# Designing a nanobody against a PqqD family protein

The target is a PqqD family protein from Methanobacteriales.

Target sequence: MELSGSTKVTVNKDYVYCNVEDEMVLLGMEDGIYYGLNQVGAFIWENIKEPKTIDQVRDAILAEYDVEKEECERDLFELMNEMTEKGLVEVLGDD

Starting nanobody sequence: DVQLVESGGGLVQPGGSLRLSCAASGRDIDDYEQGWFRQAPGKEREFIGAITYNGLLWYYALSEKGRFTISRDNSKNTLYLQMNSLRPEDTAVYYCAADPDHLGYSDEYDYWGQGTLVTVSS

The two are predicted to dock like this:
Amino acid sequence: MELSGSTKVTVNKDYVYCNVEDEMVLLGMEDGIYYGLNQVGAFIWENIKEPKTIDQVRDAILAEYDVEKEECERDLFELMNEMTEKGLVEVLGDD
Amino acid sequence: DVQLVESGGGLVQPGGSLRLSCAASGRDIDDYEQGWFRQAPGKEREFIGAITYNGLLWYYALSEKGRFTISRDNSKNTLYLQMNSLRPEDTAVYYCAADPDHLGYSDEYDYWGQGTLVTVSS
Repeated sequence: MELSGSTKVTVNKDYVYCNVEDEMVLLGMEDGIYYGLNQVGAFIWENIKEPKTIDQVRDAILAEYDVEKEECERDLFELMNEMTEKGLVEVLGDD
Repeated sequence: DVQLVESGGGLVQPGGSLRLSCAASGRDIDDYEQGWFRQAPGKEREFIGAITYNGLLWYYALSEKGRFTISRDNSKNTLYLQMNSLRPEDTAVYYCAADPDHLGYSDEYDYWGQGTLVTVSS
């Protein structure tokens, strides 16, 4: 699946999660792996509990954290590609 | 190129703890995904856990159930594996691996260390 800034993403609601302080743990039931998200990753997860475009998530990150836009976009696309490949995040289509 | 050298292996008693180190050279540790693997005699290589580019996502095999923790020290360009509550079945050669060209499309690692032997025996 190709991802772009207009791509809508949301969490896969079949994954069990819990917060540990400002981080998050996710359990992948069938793949034998569990996942951890740091503070920024957990913030992103919370933001896509309802569908959002990747651009909307980027804007939320830039409003909350003092980071450069290009670095934010690169990290965000990397995370979305990884989480989609692992089945943690679902793609709902472009725009 | 990335060069990886594991250290910290040795003989430890059951229930003990050990911290493995993976010193990286060639590229900064925060530029690529890194992971730990192990291979026991006569078994296939087993994934332990990994940290993605920039550290936003970590993941571990469920078989370890929180006994092993991966961390990084970017100032020393070093990845660590903290192993607690060690058992005889943890005896294996432990490998550090890196994928500096990975953008989330592949699980294959391009660079591997030579491994460090951990023996858990009373």

All structures and binding outcomes here come from computation rather than experiment.

## Design 1: T52N

Problem: The starting nanobody serves as the parent sequence. Its Thr52, in CDR2, rests against the target's helical Glu82. Is the T52N variant predicted to be a stronger binder?

Solution: No, it is predicted to bind about as well, and the parent sequence stays. Asn52 only grazes target Leu79 and Glu82, apparently adding little.

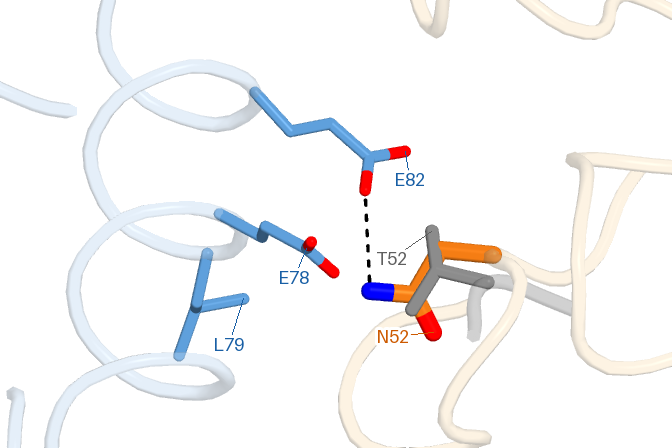
T52N near target Glu78, Leu79 and Glu82, with the old side chain gray, the new one orange and target residues blue. In every panel, a dashed line is a polar contact in that particular model; the description keeps to bonds found in a majority of the models.

## Design 2: T52N+L57S

Problem: In CDR2, Thr52 touches target Glu82, while Leu57 nestles against target Tyr35, Leu37 and Glu82. Does T52N+L57S compromise predicted binding?

Solution: Yes, predicted binding is compromised. The complex cannot be modelled reliably. Since T52N alone is neutral, the likely cause is that small, polar serine cannot replace leucine's hydrophobic packing.

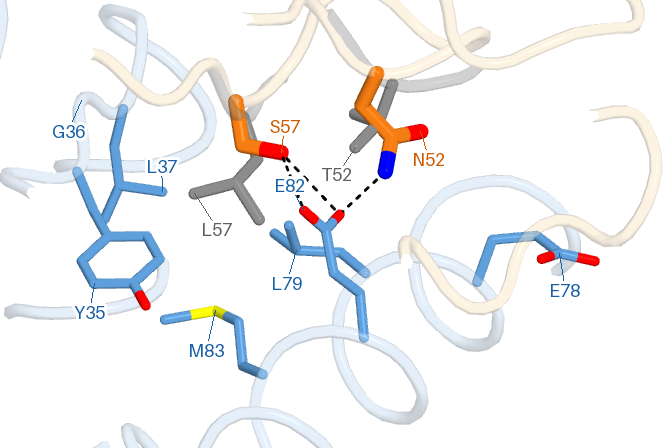
T52N+L57S amid target residues including Tyr35, Leu37, Leu79 and Glu82.

## Design 3: T52R

Problem: Binder Thr52 lies against the target's acidic Glu82. Is T52R a predicted improvement over the parent sequence?

Solution: No, it is a predicted step backward, with no dependable structure to inspect. Arginine complements glutamate's charge but may be too long for this site.

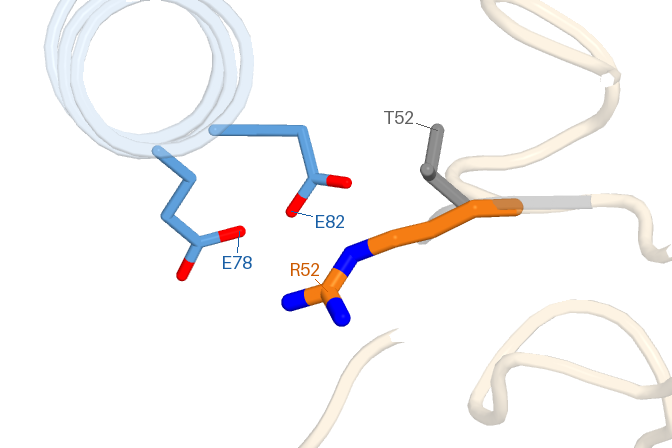
T52R beside target Glu78 and Glu82.

## Design 4: Y105L

Problem: Tyr105, in CDR3, leans on target Asn81. If Y105L is made, does modelled binding suffer?

Solution: No, it is expected to hold steady, and the parent sequence is unchanged. Leu105 meets target Glu85 instead, suggesting that the aromatic ring is dispensable.

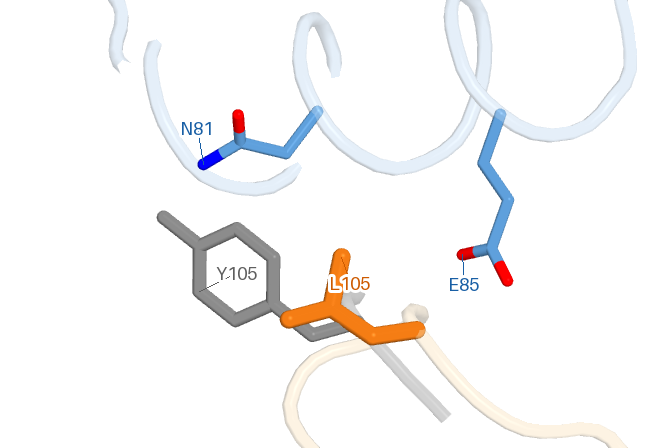
Y105L with target Asn81 and Glu85.

## Design 5: G55R

Problem: Gly55, in CDR2, hydrogen-bonds through its backbone to target Asn38. Is the G55R variant predicted to bind more strongly?

Solution: No, its predicted binding is similar, so Gly55 stays. Arg55 keeps the bond, which needs no particular side chain and may explain the tolerance. Binder Tyr105 gains contact with target Lys86, while binder Tyr53 loses contact with target Glu78.

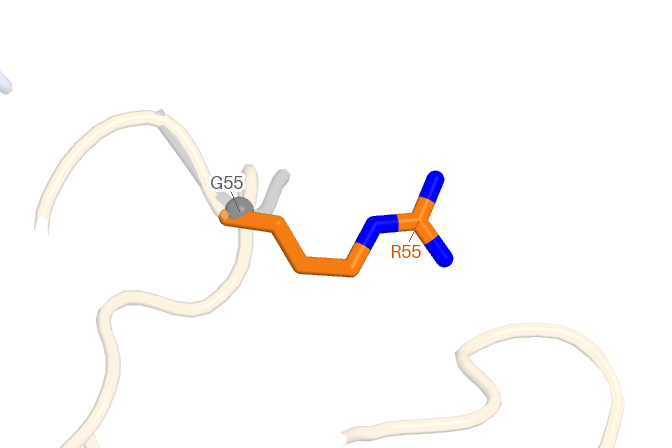
G55R, with no target residue near enough to draw.

## Design 6: Y105S

Problem: Binder Tyr105 contacts target Asn81. Does Y105S compromise computed binding?

Solution: No, computed binding is intact, though the mutation is not kept. The Ser105 backbone hydrogen-bonds to target Glu85. With tyrosine, leucine and serine faring alike, this side chain probably contributes little.

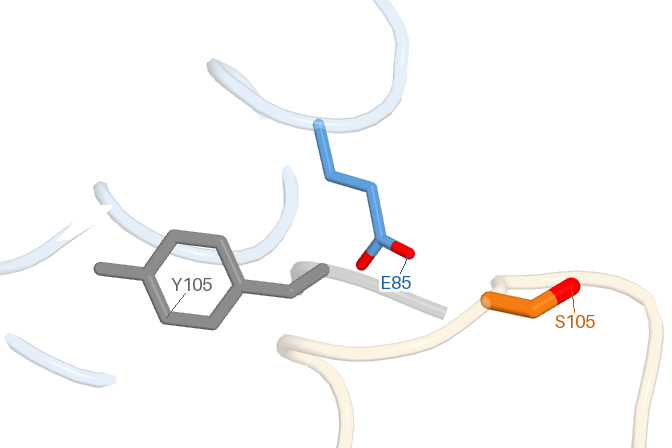
Y105S near target Glu85, with the old binder laid onto the new pose.

## Design 7: G104A

Problem: Gly104, in CDR3, only brushes target Glu82. Does G104A improve on the parent sequence's predicted binding?

Solution: No, the prediction is on par, and Gly104 stays. Ala104 makes no lasting target contact, so its added methyl group seems to have nothing to grip.

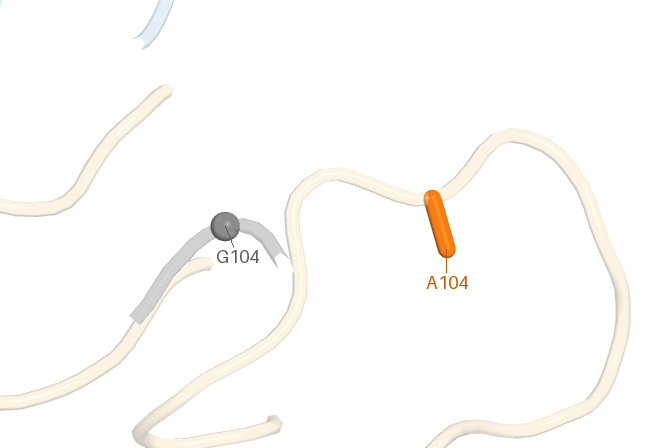
G104A, with the old binder overlaid on the new pose and no target residue close enough to draw.

## Design 8: W58L+G104D

Problem: Trp58, in CDR2, shares a backbone hydrogen bond with Gly36 in a target strand, and binder Gly104 skims target Glu82. If W58L+G104D is made, does predicted binding suffer?

Solution: Yes, it is expected to suffer. The binder's placement becomes uncertain. Asp104 might be repelled by target Glu82, but neither mutation is tested alone, so the cause remains open.

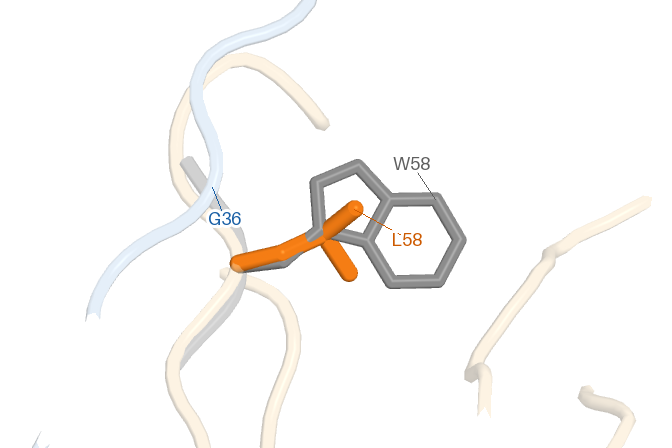
W58L beside target Gly36.

## Design 9: W58S

Problem: Binder Trp58 pairs with target Gly36 through their backbones. Is the W58S variant a stronger predicted binder?

Solution: Yes, it is predicted to be stronger and becomes the parent sequence. Ser58 keeps the backbone bond, while binder Tyr53 loses its packing against target Glu78. These contacts do not explain the gain, though they suggest that strand pairing needs no bulky ring here.

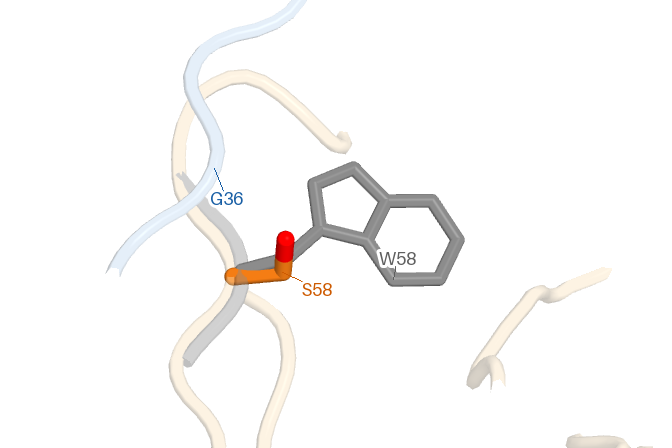
W58S beside target Gly36.

## Design 10: L57S

Problem: Binder Leu57 sits between the target's strand residues Tyr35 and Leu37 and its helix residues Leu79 and Glu82. Does L57S compromise modelled binding?

Solution: Yes, modelled binding is severely compromised, and no reliable arrangement emerges. Serine probably leaves this largely hydrophobic groove unfilled, consistent with Design 2.

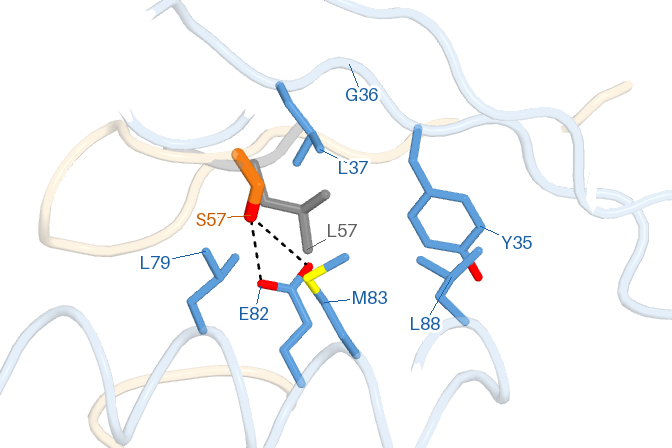
L57S among target residues including Tyr35, Leu37, Leu79 and Glu82.

## Design 11: D31R+L56I

Problem: Asp31, in CDR1, has no stable target contact. Leu56, in CDR2, pairs backbones with target Asn38 and touches target Val40 and Leu79. Is D31R+L56I a predicted improvement over the parent sequence?

Solution: Yes, it is a predicted improvement, and both mutations carry forward. Ile56 keeps the backbone bond and packs against target Asn38 and Leu79. Binder Tyr53 gains hydrogen bonds to target Asp75 and Glu78, while binder Asn54 loses contact with that aspartate. Arg31 lies near target Arg74, an unpromising meeting of like charges. The new hydrogen bonds may account for the gain, but neither mutation can be credited alone.

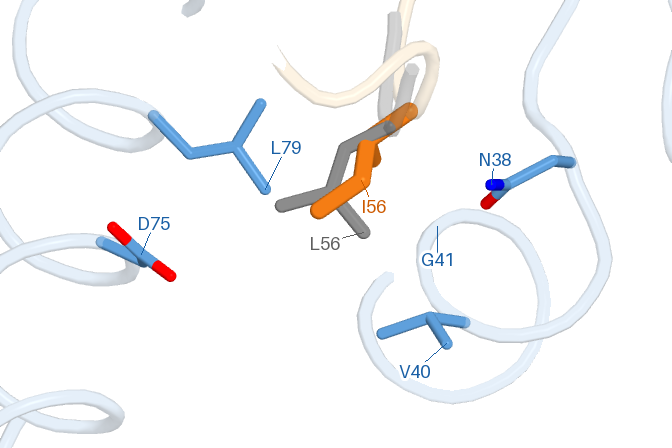
L56I with target Asn38, Val40, Gly41, Asp75 and Leu79.

## Design 12: I56T+L57F

Problem: Binder Ile56 contacts target Asn38 and Leu79, and binder Leu57 contacts target Tyr35, Leu37 and Glu82. If I56T+L57F is made, does computed binding suffer?

Solution: Yes, computed binding suffers. Thr56 retains isoleucine's contacts, and Phe57 adds target Leu79, Met83, Lys86 and Leu88 to leucine's. Binder Tyr105 also reaches target Lys86. More contact need not mean a better fit: the ring may crowd the groove, or polar threonine may suit its hydrophobic neighbour poorly.

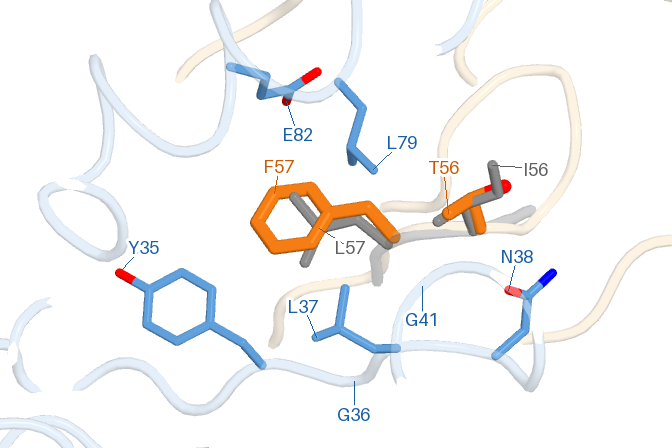
I56T+L57F near target residues including Tyr35, Leu37, Asn38 and Leu79.

## Design 13: L57D

Problem: Binder Leu57 lies against target Tyr35, Leu37 and Glu82. Is the L57D variant expected to be a stronger binder?

Solution: No, it is predicted to be far weaker. No trustworthy structure results, but aspartate would presumably bury a charge among hydrophobic residues, next to the target's equally negative Glu82.

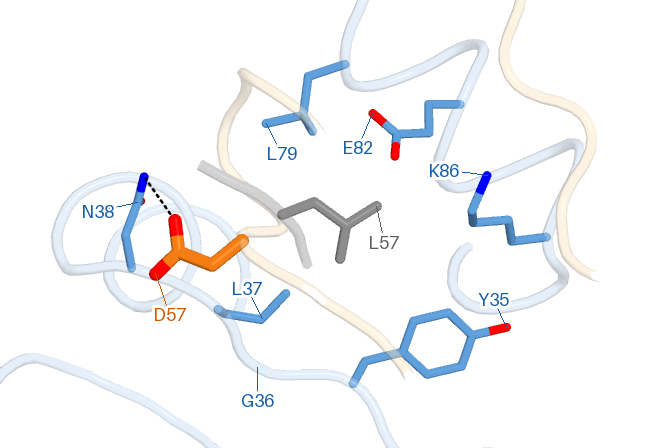
L57D among target residues including Tyr35, Leu37, Glu82 and Lys86.

## Design 14: S58I+Y59N

Problem: Binder Ser58 pairs backbones with target Gly36, and its CDR2 neighbour Tyr59 rests on target Ile33, Tyr35 and Lys86. Does S58I+Y59N compromise predicted binding?

Solution: Yes, predicted binding is compromised. Ile58 keeps the backbone bond, but Asn59 reaches only target Tyr35. Binder Ile56 gains target Val40, while binder Glu33 and His102 no longer engage target Glu82. Lost aromatic packing is a plausible cause, although renewed bulk at position 58 could also matter.

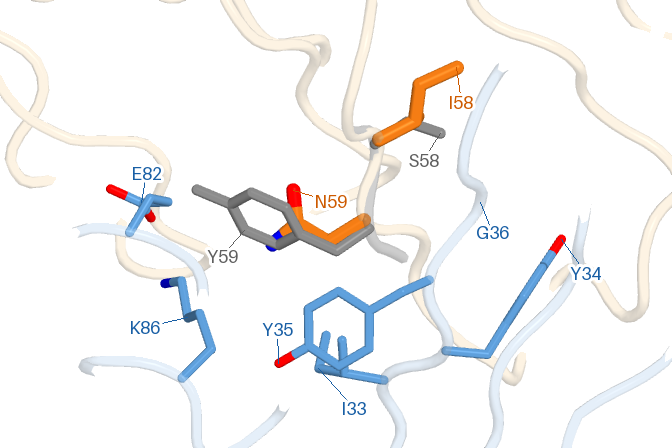
S58I+Y59N with target residues including Ile33, Tyr35, Gly36 and Lys86.

## Design 15: T52N

Problem: In the current parent sequence, Thr52 scarcely reaches target Glu82. Is T52N a predicted improvement here?

Solution: Yes, predicted binding improves, and this becomes the parent sequence. Asn52 hydrogen-bonds to target Glu82, as suits an amide facing a carboxylate, and binder Ile56 gains contact with target Val40. The same mutation is neutral in Design 1, so the intervening mutations may position the loop to allow this bond.

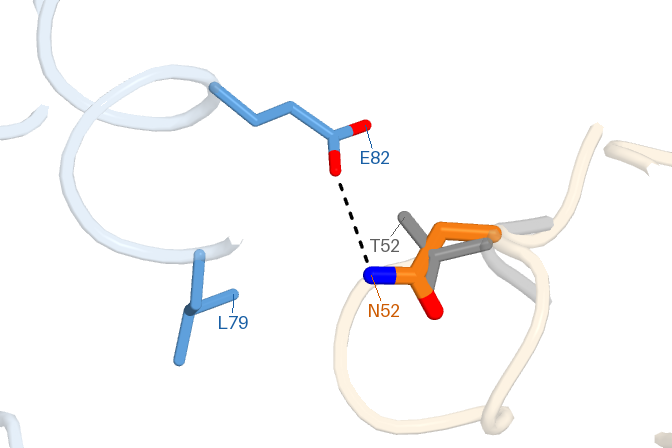
T52N beside target Leu79 and Glu82.

## Design 16: N52K

Problem: Binder Asn52 hydrogen-bonds to target Glu82. If N52K is made, does modelled binding suffer?

Solution: Yes, it is predicted to suffer greatly. Lys52 forms a salt bridge with that glutamate, yet binder Leu57 loses target Lys86, and framework Leu62 loses target Ile33. As with arginine in Design 3, a long side chain may disturb the fit more than its charge can repay.

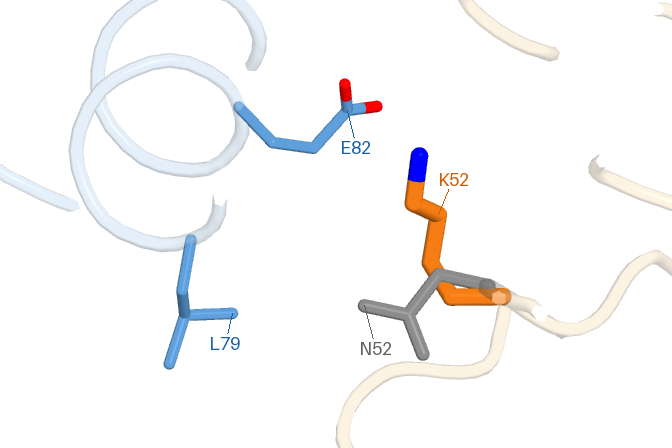
N52K beside target Leu79 and Glu82.

## Design 17: Y53S+H102L

Problem: Tyr53, in CDR2, hydrogen-bonds to target Asp75 and lies against both it and target Glu78. His102, in CDR3, has no persistent target contact. Is the Y53S+H102L variant predicted to be a stronger binder?

Solution: No, it is predicted to be weaker. Ser53 merely grazes target Glu78, while Leu102 and binder Asn52 pack against target Glu82. Binder Ile56 loses target Val40, and binder Leu57 loses target Glu82 and Lys86. Removing tyrosine's hold on the helix is a likely cause, but H102L may share responsibility.

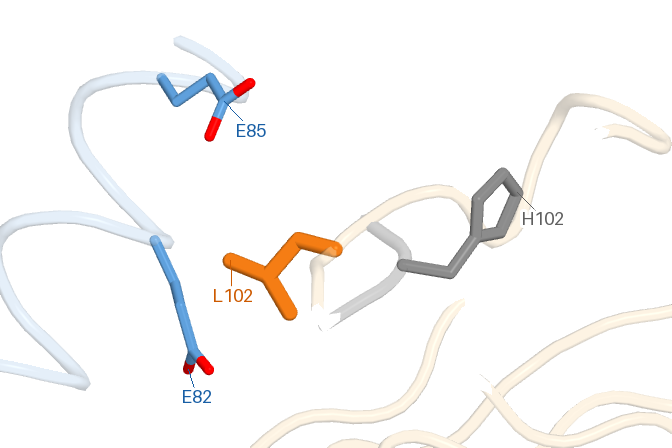
H102L near target Glu82 and Glu85.

## Final design: D31R+T52N+L56I+W58S

Design 15 is the best overall, with a confidently modelled interface and far better predicted binding than the starting nanobody.

Final sequence: DVQLVESGGGLVQPGGSLRLSCAASGRDIDRYEQGWFRQAPGKEREFIGAINYNGILSYYALSEKGRFTISRDNSKNTLYLQMNSLRPEDTAVYYCAADPDHLGYSDEYDYWGQGTLVTVSS

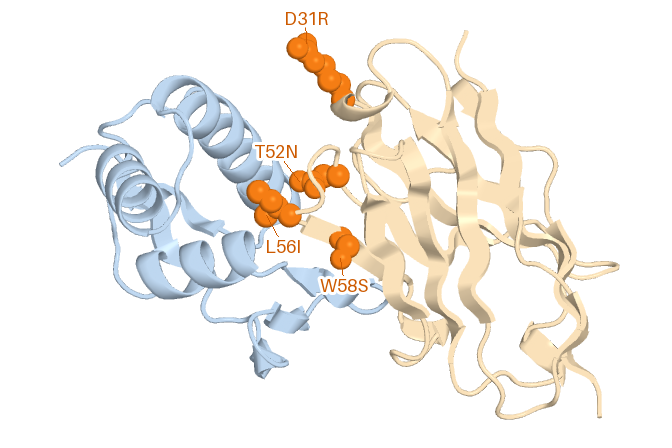
The final complex, with the target pale blue, the binder pale orange and the side chains that differ from the start as orange spheres.

## What this target wants from a binder

The predictions favor an interface carried by CDR2 and the adjoining framework. Binder Ile56, Ser58, Tyr60 and Leu62 pair backbones with target Asn38, Gly36, Tyr34 and Gly32, respectively. Within this stretch, leucine at binder position 57 is the clearest preference, apparently filling the groove between strand and helix. Serine is preferred to tryptophan at 58. Isoleucine at 56 and tyrosine at 59 look suitable, though the evidence comes from paired mutations, as it does for Arg31.

Facing the target's acidic helix, the predictions favor neutral hydrogen-bond donors: binder Asn52 for target Glu82, once the other retained mutations are present, and probably binder Tyr53 for target Asp75. Binder positions 55 and 105 tolerate the substitutions tried, and 104 tolerates alanine, without predicted gain.

The predictions argue against serine or aspartate at binder position 57, and against long, positively charged side chains at 52, even when a salt bridge forms. Paired mutations also suggest caution about enlarging Leu57 or shrinking Tyr53 and Tyr59 in the binder.